# A nanobody against a MIP18 family-like domain

How does a binder grip a surface where greasy and charged groups lie side by side? The target, a MIP18 family-like domain-containing protein from the Bacteroidota/Chlorobiota group, presents loops and helices that mix proline, tyrosine and methionine with lysine and acidic residues. Covering nonpolar groups is generally favorable, but buried polar groups need partners to replace the water they lose.

Target sequence: MDDSQPSSAERAQDSSTSQPAEVQVGSRTITVETELEVRLWEALKQCYDPEIPVNIVDLGLVYNLNLDEVIPGEANVFVTMTLTAPGCGMGPMIAADVRRRVQQVRGVQNVKVDLVFEPSWNPAMMSEAAKLMLNFG

Starting nanobody: EVQLVESGGGLVQPGRSLTLSCAASGFTISGQLVGWYRQAPGKQRELVAAIFIPVAIYADSVKGRFTISRDNAKNSIYLQMNSLRPEDTALYYCAALDSYKDKVYWGQGTQVTVSS

Modelled complex:
């Protein structure tokens, strides 16, 4: 008989996105289920391309993030990613930065970063907001 | 509610300097792409400068004269405009990317007029 449910949700977690149910990964939206996954995507959003002022996640360079949980809250992490151009000389440096940042996340045991070139990256893989802000098409 | 509020615009003589400020509320800019845009009468809005740690880009027409910066503790974005020219006359907007919601937030704009 209580119907106070309407607007009470408005203050549930308004510090905005402390634990979003969905994560934008380039042009895709994925669902994350654990706090470790959230922290991993946040760490990846701190990695950047040396020429394009967009994090590698919004650029659409991260194809996959897999976790092999060892115990609750601790996992081995596998990142599959690409580059904006095949044969970029900066590839190993970018991958090393990704490995380092992922390794620093609490709960990460081992990290493997795999650079792949299939499928090839293209600008349509960028998030819509990133394309809008940088006028990519 | 997210708000971006620009200030610091005004009327200045050519060759002078002006600093624009943009205060963000309801949204934390740390770790996000932020930028400044401008729109002159009868023209399309154009990117002036954008920055994401530590990579910055500038429109060719402002390189060497304008500098974008940010103060994450104040949740604020700045544009230092030196050696202003009449061609810089425009309504200046700040913008911020919300990587989590895939959304761009825009300010209302502050007018800069460079005239003798």
């Amino acid at each position: 008989m209580d119907d106070s449910q309407p607007s009470s949700a408005e203050r549930a977690q308004d510090s905005s996105t402390s634990q979003p149910a969905e994560v934008q990964v380039g042009s895709r939206t994925i669902t994350v289920e654990t706090e470790l996954e959230v922290r991993l995507w946040e760490a990846l959003k701190q990695c950047y391309d040396p020429e394009i002022p967009v994090n590698i996640v919004d650029l659409g360079l991260v194809y996959n993030l897999n976790l092999d949980e060892v115990i609750p809250g601790e996992a081995n992490v596998f990142v599959t990613m690409t580059l904006t151009a095949p044969g970029c000389g900066m590839g190993p440096m970018i991958a090393a930065d990704v490995r380092r940042r992922v390794q620093q996340v609490r709960g990460v045991q081992n990290v493997k970063v795999d650079l792949v070139f299939e499928p090839s990256w293209n600008p349509a893989m960028m998030s819509e907001a990133a394309k809008l802000m940088l006028n990519f098409g | 509610e997210v708000q971006l509020v620009e200030s610091g615009g005004g009327l200045v003589q050519p060759g002078r300097s002006l600093t624009l400020s943009c205060a963000a509320s309801g949204f934390t800019i740390s770790g996000q792409l932020v930028g400044w845009y401008r729109q002159a009468p009868g023209k399309q809005r154009e990117l002036v400068a954008a920055i994401f740690i530590p990579v910055a880009i500038y429109a060719d027409s402002v390189k060497g004269r304008f500098t974008i910066s940010r103060d994450n503790a104040k949740n604020s974005i700045y544009l230092q405009m030196n050696s202003l020219r009449p061609e810089d006359t425009a309504l200046y907007y700040c913008a911020a990317l919300d990587s989590y919601k895939d959304k761009v937030y825009w300010g209302q704009g502050t007018q800069v007029t460079v005239s003798s």

Every structure and outcome here is computed, and none rests on measurement. Numbering runs sequentially along each chain, without an antibody scheme. Each variant mutates the best nanobody so far, called the baseline, and is compared with it.

## The CDR loops and their target partners

What happens with Val34Glu, Leu97Phe and Ser99Thr together? In CDR1, Val34 grazes target Met133. In CDR3, Leu97 rests against target Ala129, Ala130 and Met133, while Ser99 hydrogen-bonds to target Lys45 and Asp58. The variant is predicted to bind far worse, and no reliable complex emerges to show which mutation is responsible.

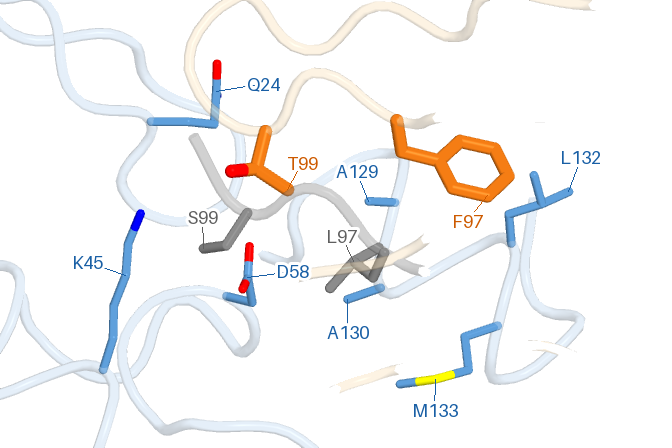
Ser99Thr and Leu97Phe near target Lys45, Asp58 and Met133, with old side chains gray, new ones orange and target residues blue. The close-ups each come from a single predicted structure, whose polar contacts are dashed; the discussion ignores those that don't recur across predictions.

What does Val55Gly do alone? This CDR2 valine lies against target Tyr48, Pro50, Glu51 and Pro53. The mutation is expected to hurt. Glycine keeps no steady contact, so lost packing is a likely cause, perhaps along with a looser loop.

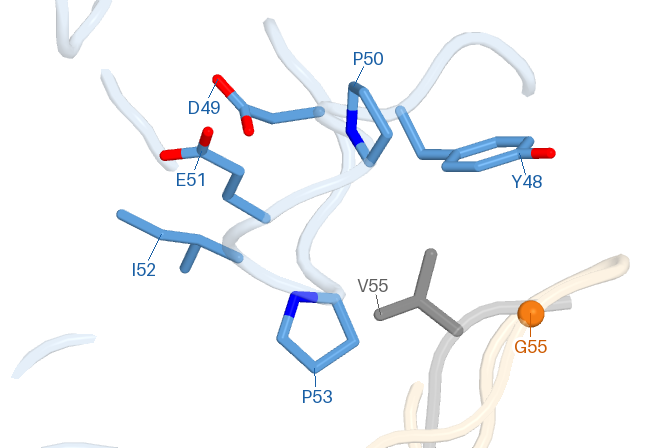
Val55Gly beside the target loop from Tyr48 to Pro53.

How do Gly35Ser and Asp102Arg fare? Gly35 brushes target Met133. Asp102 contacts target Gln24 and Glu128 and hydrogen-bonds to target Ser127 and the backbone of Glu128 and Ala129. The pair underperforms badly in silico and cannot be placed with confidence. Arginine cannot accept hydrogen bonds as aspartate does, though Ser35 may contribute too.

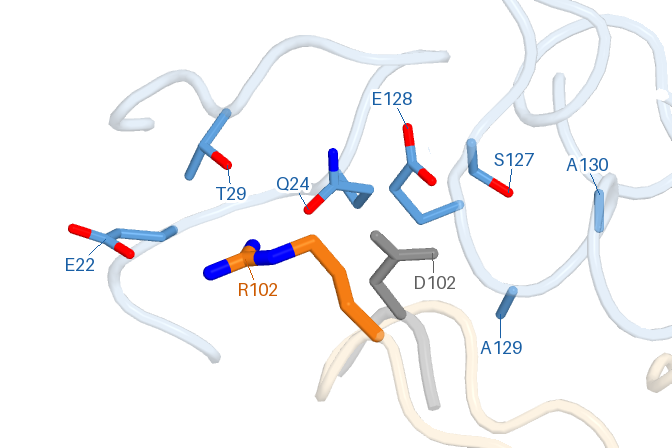
Asp102Arg, laid onto the baseline pose, near target Gln24, Ser127 and Glu128.

What about Pro54Ala with Lys103Leu? Pro54 leans on target Tyr48, and Lys103 only skims target Ala129. Predicted binding is about the same, so the baseline stays. Ala54 and Leu103 touch those respective partners lightly, suggesting that neither original side chain is essential.

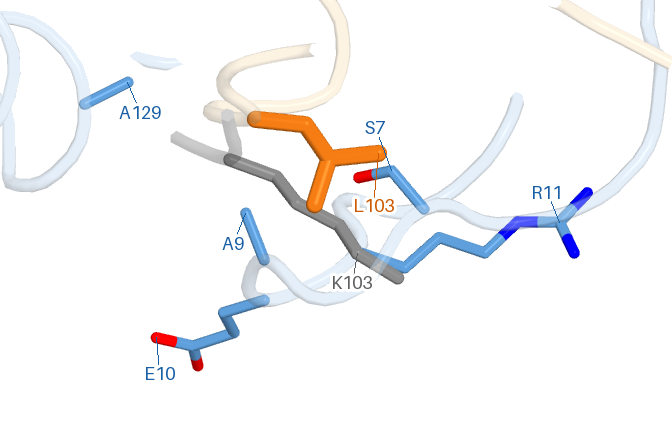
Lys103Leu with target Glu10, Arg11 and Ala129.

## CDR3 and the neighboring loops

How does Leu97Trp alone affect the design? The leucine sits against target Ala129, Ala130 and Met133. This variant is predicted to bind much worse, with no dependable pose. The space beside this target helix is probably too tight for an indole ring.

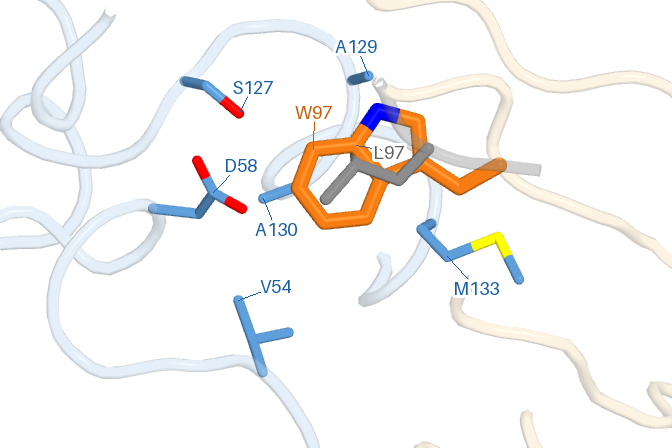
Leu97Trp beside target Ala129, Ala130 and Met133.

What follows from Leu33Tyr and Asp102Glu? Leu33 contacts target Pro53, Met133 and Leu134, while Asp102 bonds to the target's Ser127 to Ala129 segment. Together they are expected to hurt greatly, and the binding geometry becomes uncertain. Glutamate preserves the charge, so its extra length, the tyrosine's bulk or both may be at fault.

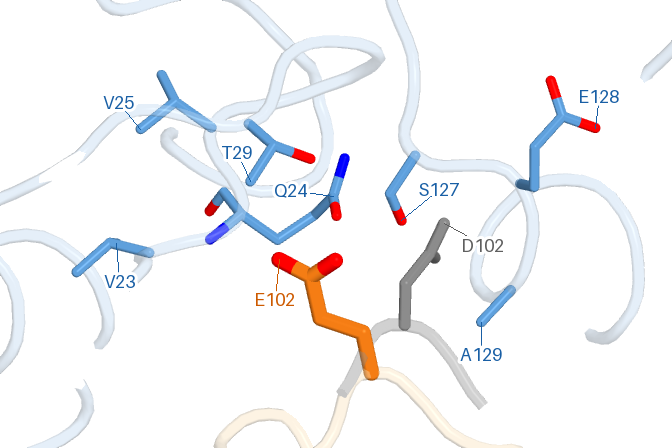
Asp102Glu, overlaid on the baseline pose, near target Gln24, Ser127 and Glu128.

How does the site respond to Phe52Lys and Leu97Asn? Phe52 covers target Tyr48, Pro53, Val54 and Asn55, and Leu97 meets the helix carrying target Met133. The variant falls far below the baseline in silico, without a trustworthy complex. Both mutations put polar groups on largely nonpolar patches, a plausible cost.

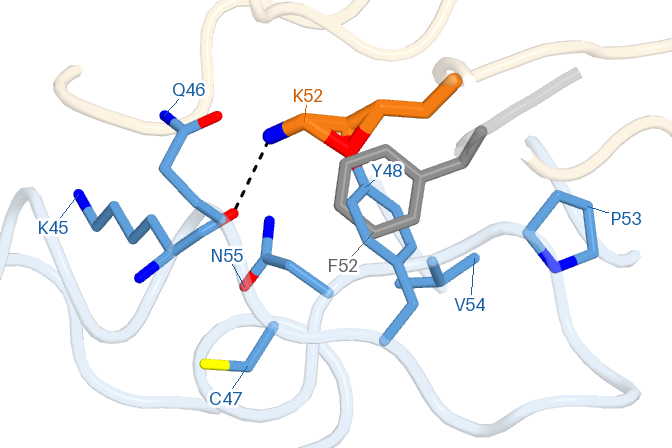
Phe52Lys among target Tyr48, Pro53, Val54 and Asn55.

What comes of Val34Met with Ser99Tyr? Val34 has only slight contact with target Met133, whereas Ser99 bonds to target Lys45 and Asp58. Much worse binding is predicted, and placement is unreliable. Tyrosine may hold its hydroxyl too far out to replace serine's, but the methionine's effect cannot be separated.

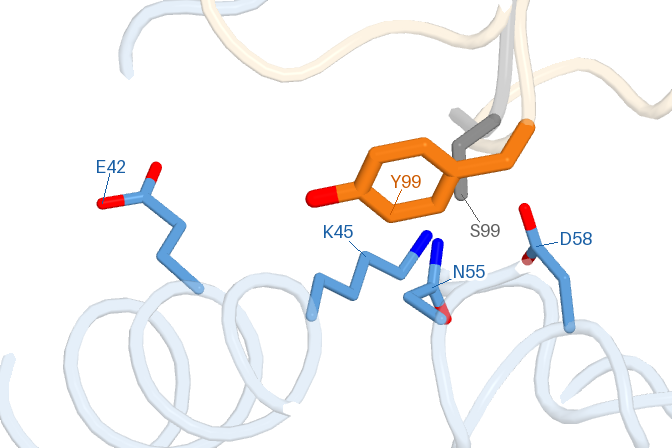
Ser99Tyr, laid onto the baseline pose, near target Lys45 and Asp58.

## The interface rim and the nonpolar patches

What do Gly31Gln, Pro54Gln and Ala95Trp do together? Gly31 has no steady partner, Pro54 meets target Tyr48, and Ala95 just reaches target Met133. The combination underperforms severely in silico and yields no convincing pose. Every replacement is larger, so crowding is possible, though the contacts do not identify a cause.

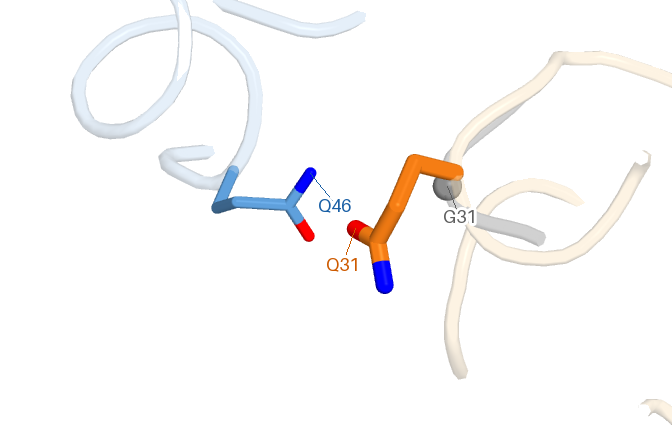
Gly31Gln, overlaid on the baseline pose, near target Gln46.

What if Val55Gly is paired with Leu97Phe? Val55 lines the target loop around Pro50, and Leu97 the target helix around Ala130. The pair is predicted to bind far worse, with no settled geometry. Val55Gly alone costs less, which suggests that the ring at 97 adds its own penalty.

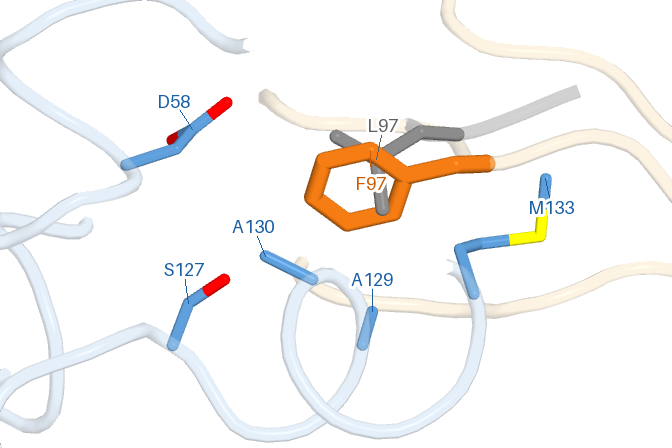
Leu97Phe near target Ala129, Ala130 and Met133.

How do Gly35Leu, Phe52Thr and Asp102Tyr perform? Gly35 lies at the edge of target Met133, Phe52 covers the patch around target Pro53, and Asp102 bonds to target Ser127 and the adjoining backbone. These mutations are expected to hurt heavily, and no reliable complex results. Losing both aromatic packing and the carboxylate could explain this.

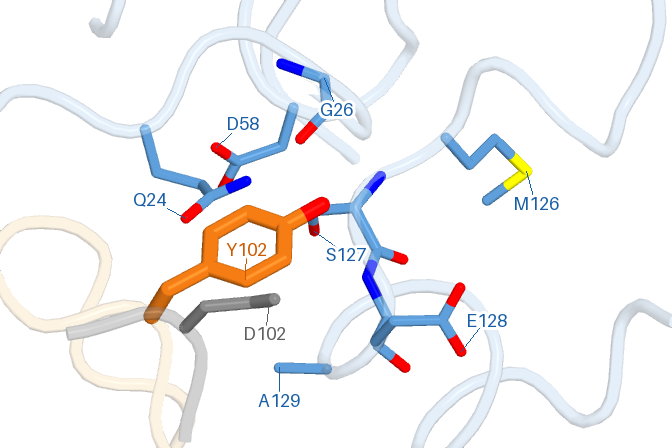
Asp102Tyr, laid onto the baseline pose, near target Gln24, Ser127 and Glu128.

What is the effect of Phe52Met, Leu97Ile and Ser99Thr? The original residues meet, respectively, the target's Pro53 patch, its Met133 helix, and its Lys45 and Asp58. The variant is predicted to bind far worse and cannot be positioned confidently. Each mutation keeps the broad chemical character, so shape probably matters at one or more of these positions.

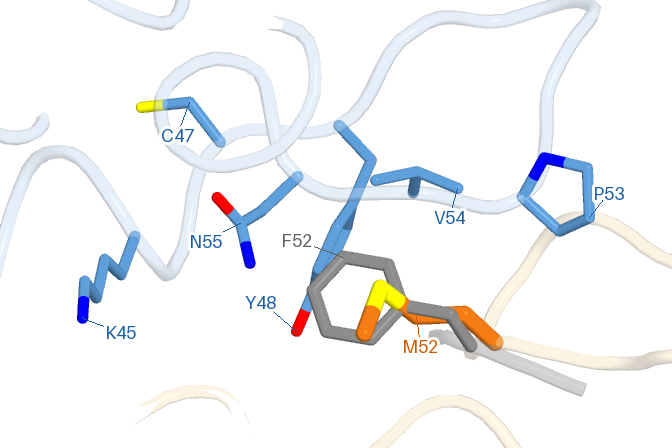
Phe52Met beside target Tyr48, Pro53 and Asn55.

## Along the target from Lys45 to Asp58

What does Ile57Met do by itself? This CDR2 isoleucine rests on target Pro53. The variant outperforms the starting design in silico and becomes the baseline. Met57 keeps the same partner, and the nanobody's Phe52 gains contact with target Gln46. An unbranched, flexible side chain may let CDR2 settle more comfortably.

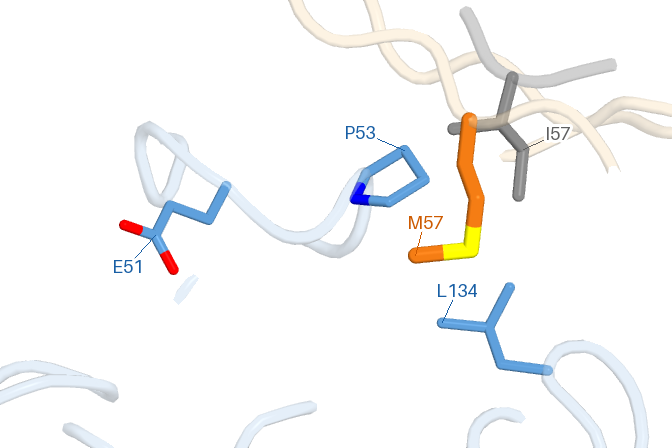
Ile57Met with target Glu51, Pro53 and Leu134.

What happens on adding Ile53Met and Tyr100Pro? The nanobody's Ile53 has no steady target contact, while Tyr100 lies against target Lys45. The pair is expected to help, and both mutations carry forward. Met53 now reaches target Tyr48, whereas Pro100 only grazes target Lys45. The benefit could come from new packing, a stiffer CDR3 or both.

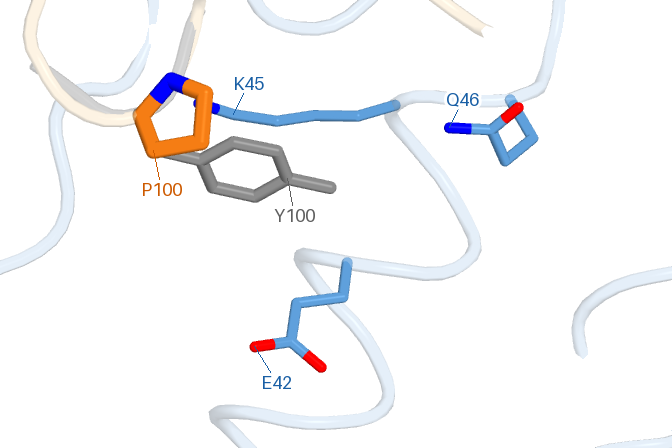
Tyr100Pro near target Glu42, Lys45 and Gln46.

How do Ile51Thr and Ser99Gly compare with this baseline? Ile51 brushes target Pro53, and Ser99 hydrogen-bonds to target Lys45 and Asp58. The variant is predicted to bind far worse and is dropped. Thr51 keeps the light contact, but Gly99 merely skims target Gln24 and Asp58. Losing serine's bonds probably outweighs the packing and backbone hydrogen bond that Asp102 gains with target Glu128, although Thr51 may share the blame.

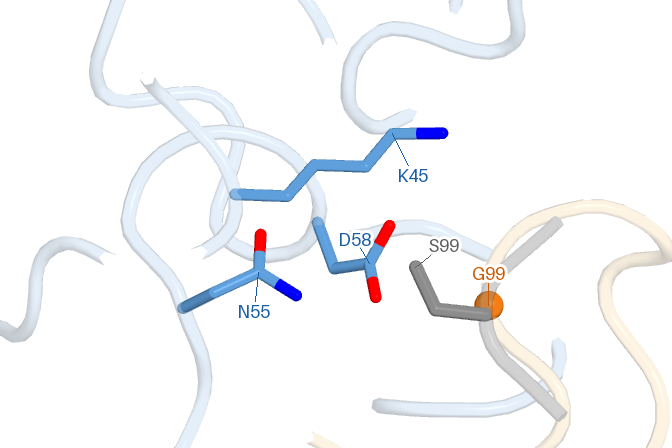
Ser99Gly with target Lys45, Asn55 and Asp58.

What results from Leu33Ala, Pro54Ala and Val55Ala? In this baseline, Leu33 contacts target Pro53 and Met133, Pro54 meets target Tyr48, and Val55 lies against target Tyr48, Pro50, Ile52 and Pro53. The variant is predicted to bind better and is kept.

Ala33 touches target Pro53, Val54 and Met133 only lightly. Ala54 stays against target Tyr48 and hydrogen-bonds to it through its own backbone, while Ala55 retains target Tyr48, Pro50 and Pro53. Elsewhere in the nanobody, Ala50 gains target Pro53, Met53 gains target Gln46, and Asp102 bonds to the backbone of target Glu128 but loses packing against Ala129. Ser99 loses its backbone bond to target Lys45. Smaller side chains may let CDR2 sit closer, though no single mutation can take the credit.

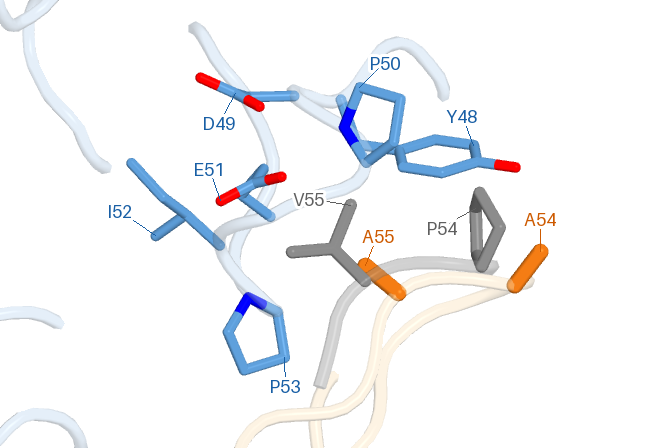
Val55Ala and Pro54Ala beside target Tyr48, Pro50 and Pro53.

## The whole interface

The best design carries Leu33Ala, Ile53Met, Pro54Ala, Val55Ala, Ile57Met and Tyr100Pro. It is predicted to bind far better than the start, with a confidently modelled interface.

Final nanobody: EVQLVESGGGLVQPGRSLTLSCAASGFTISGQAVGWYRQAPGKQRELVAAIFMAAAMYADSVKGRFTISRDNAKNSIYLQMNSLRPEDTALYYCAALDSPKDKVYWGQGTQVTVSS

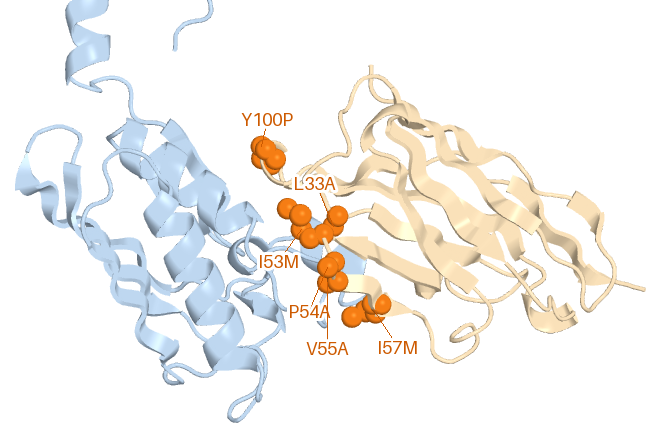
The final complex, with the target pale blue, the nanobody pale orange and the mutated side chains as orange spheres.

On the target loop around Tyr48 and Pro53, the predictions favor a nonpolar CDR2, with phenylalanine at 52, flexible methionines at 53 and 57, and alanines at 50, 54 and 55. Of the retained mutations, only Ile57Met shows its benefit in isolation.

At the target helix around Met133, they favor leucine at 97, supported by the nanobody's Val104, Trp106 and Tyr37, which hydrogen-bonds to the backbone of target Met133. They also favor short polar side chains: Ser99 for target Lys45 and Asp58, and Asp102 for target Ser127 and the adjoining backbone.

The predictions argue against aromatic rings at nanobody position 97 and glycine at 55. Replacing Phe52, Ser99 or Asp102 also looks risky, since every variant that does so fares far worse, although each carries other mutations too.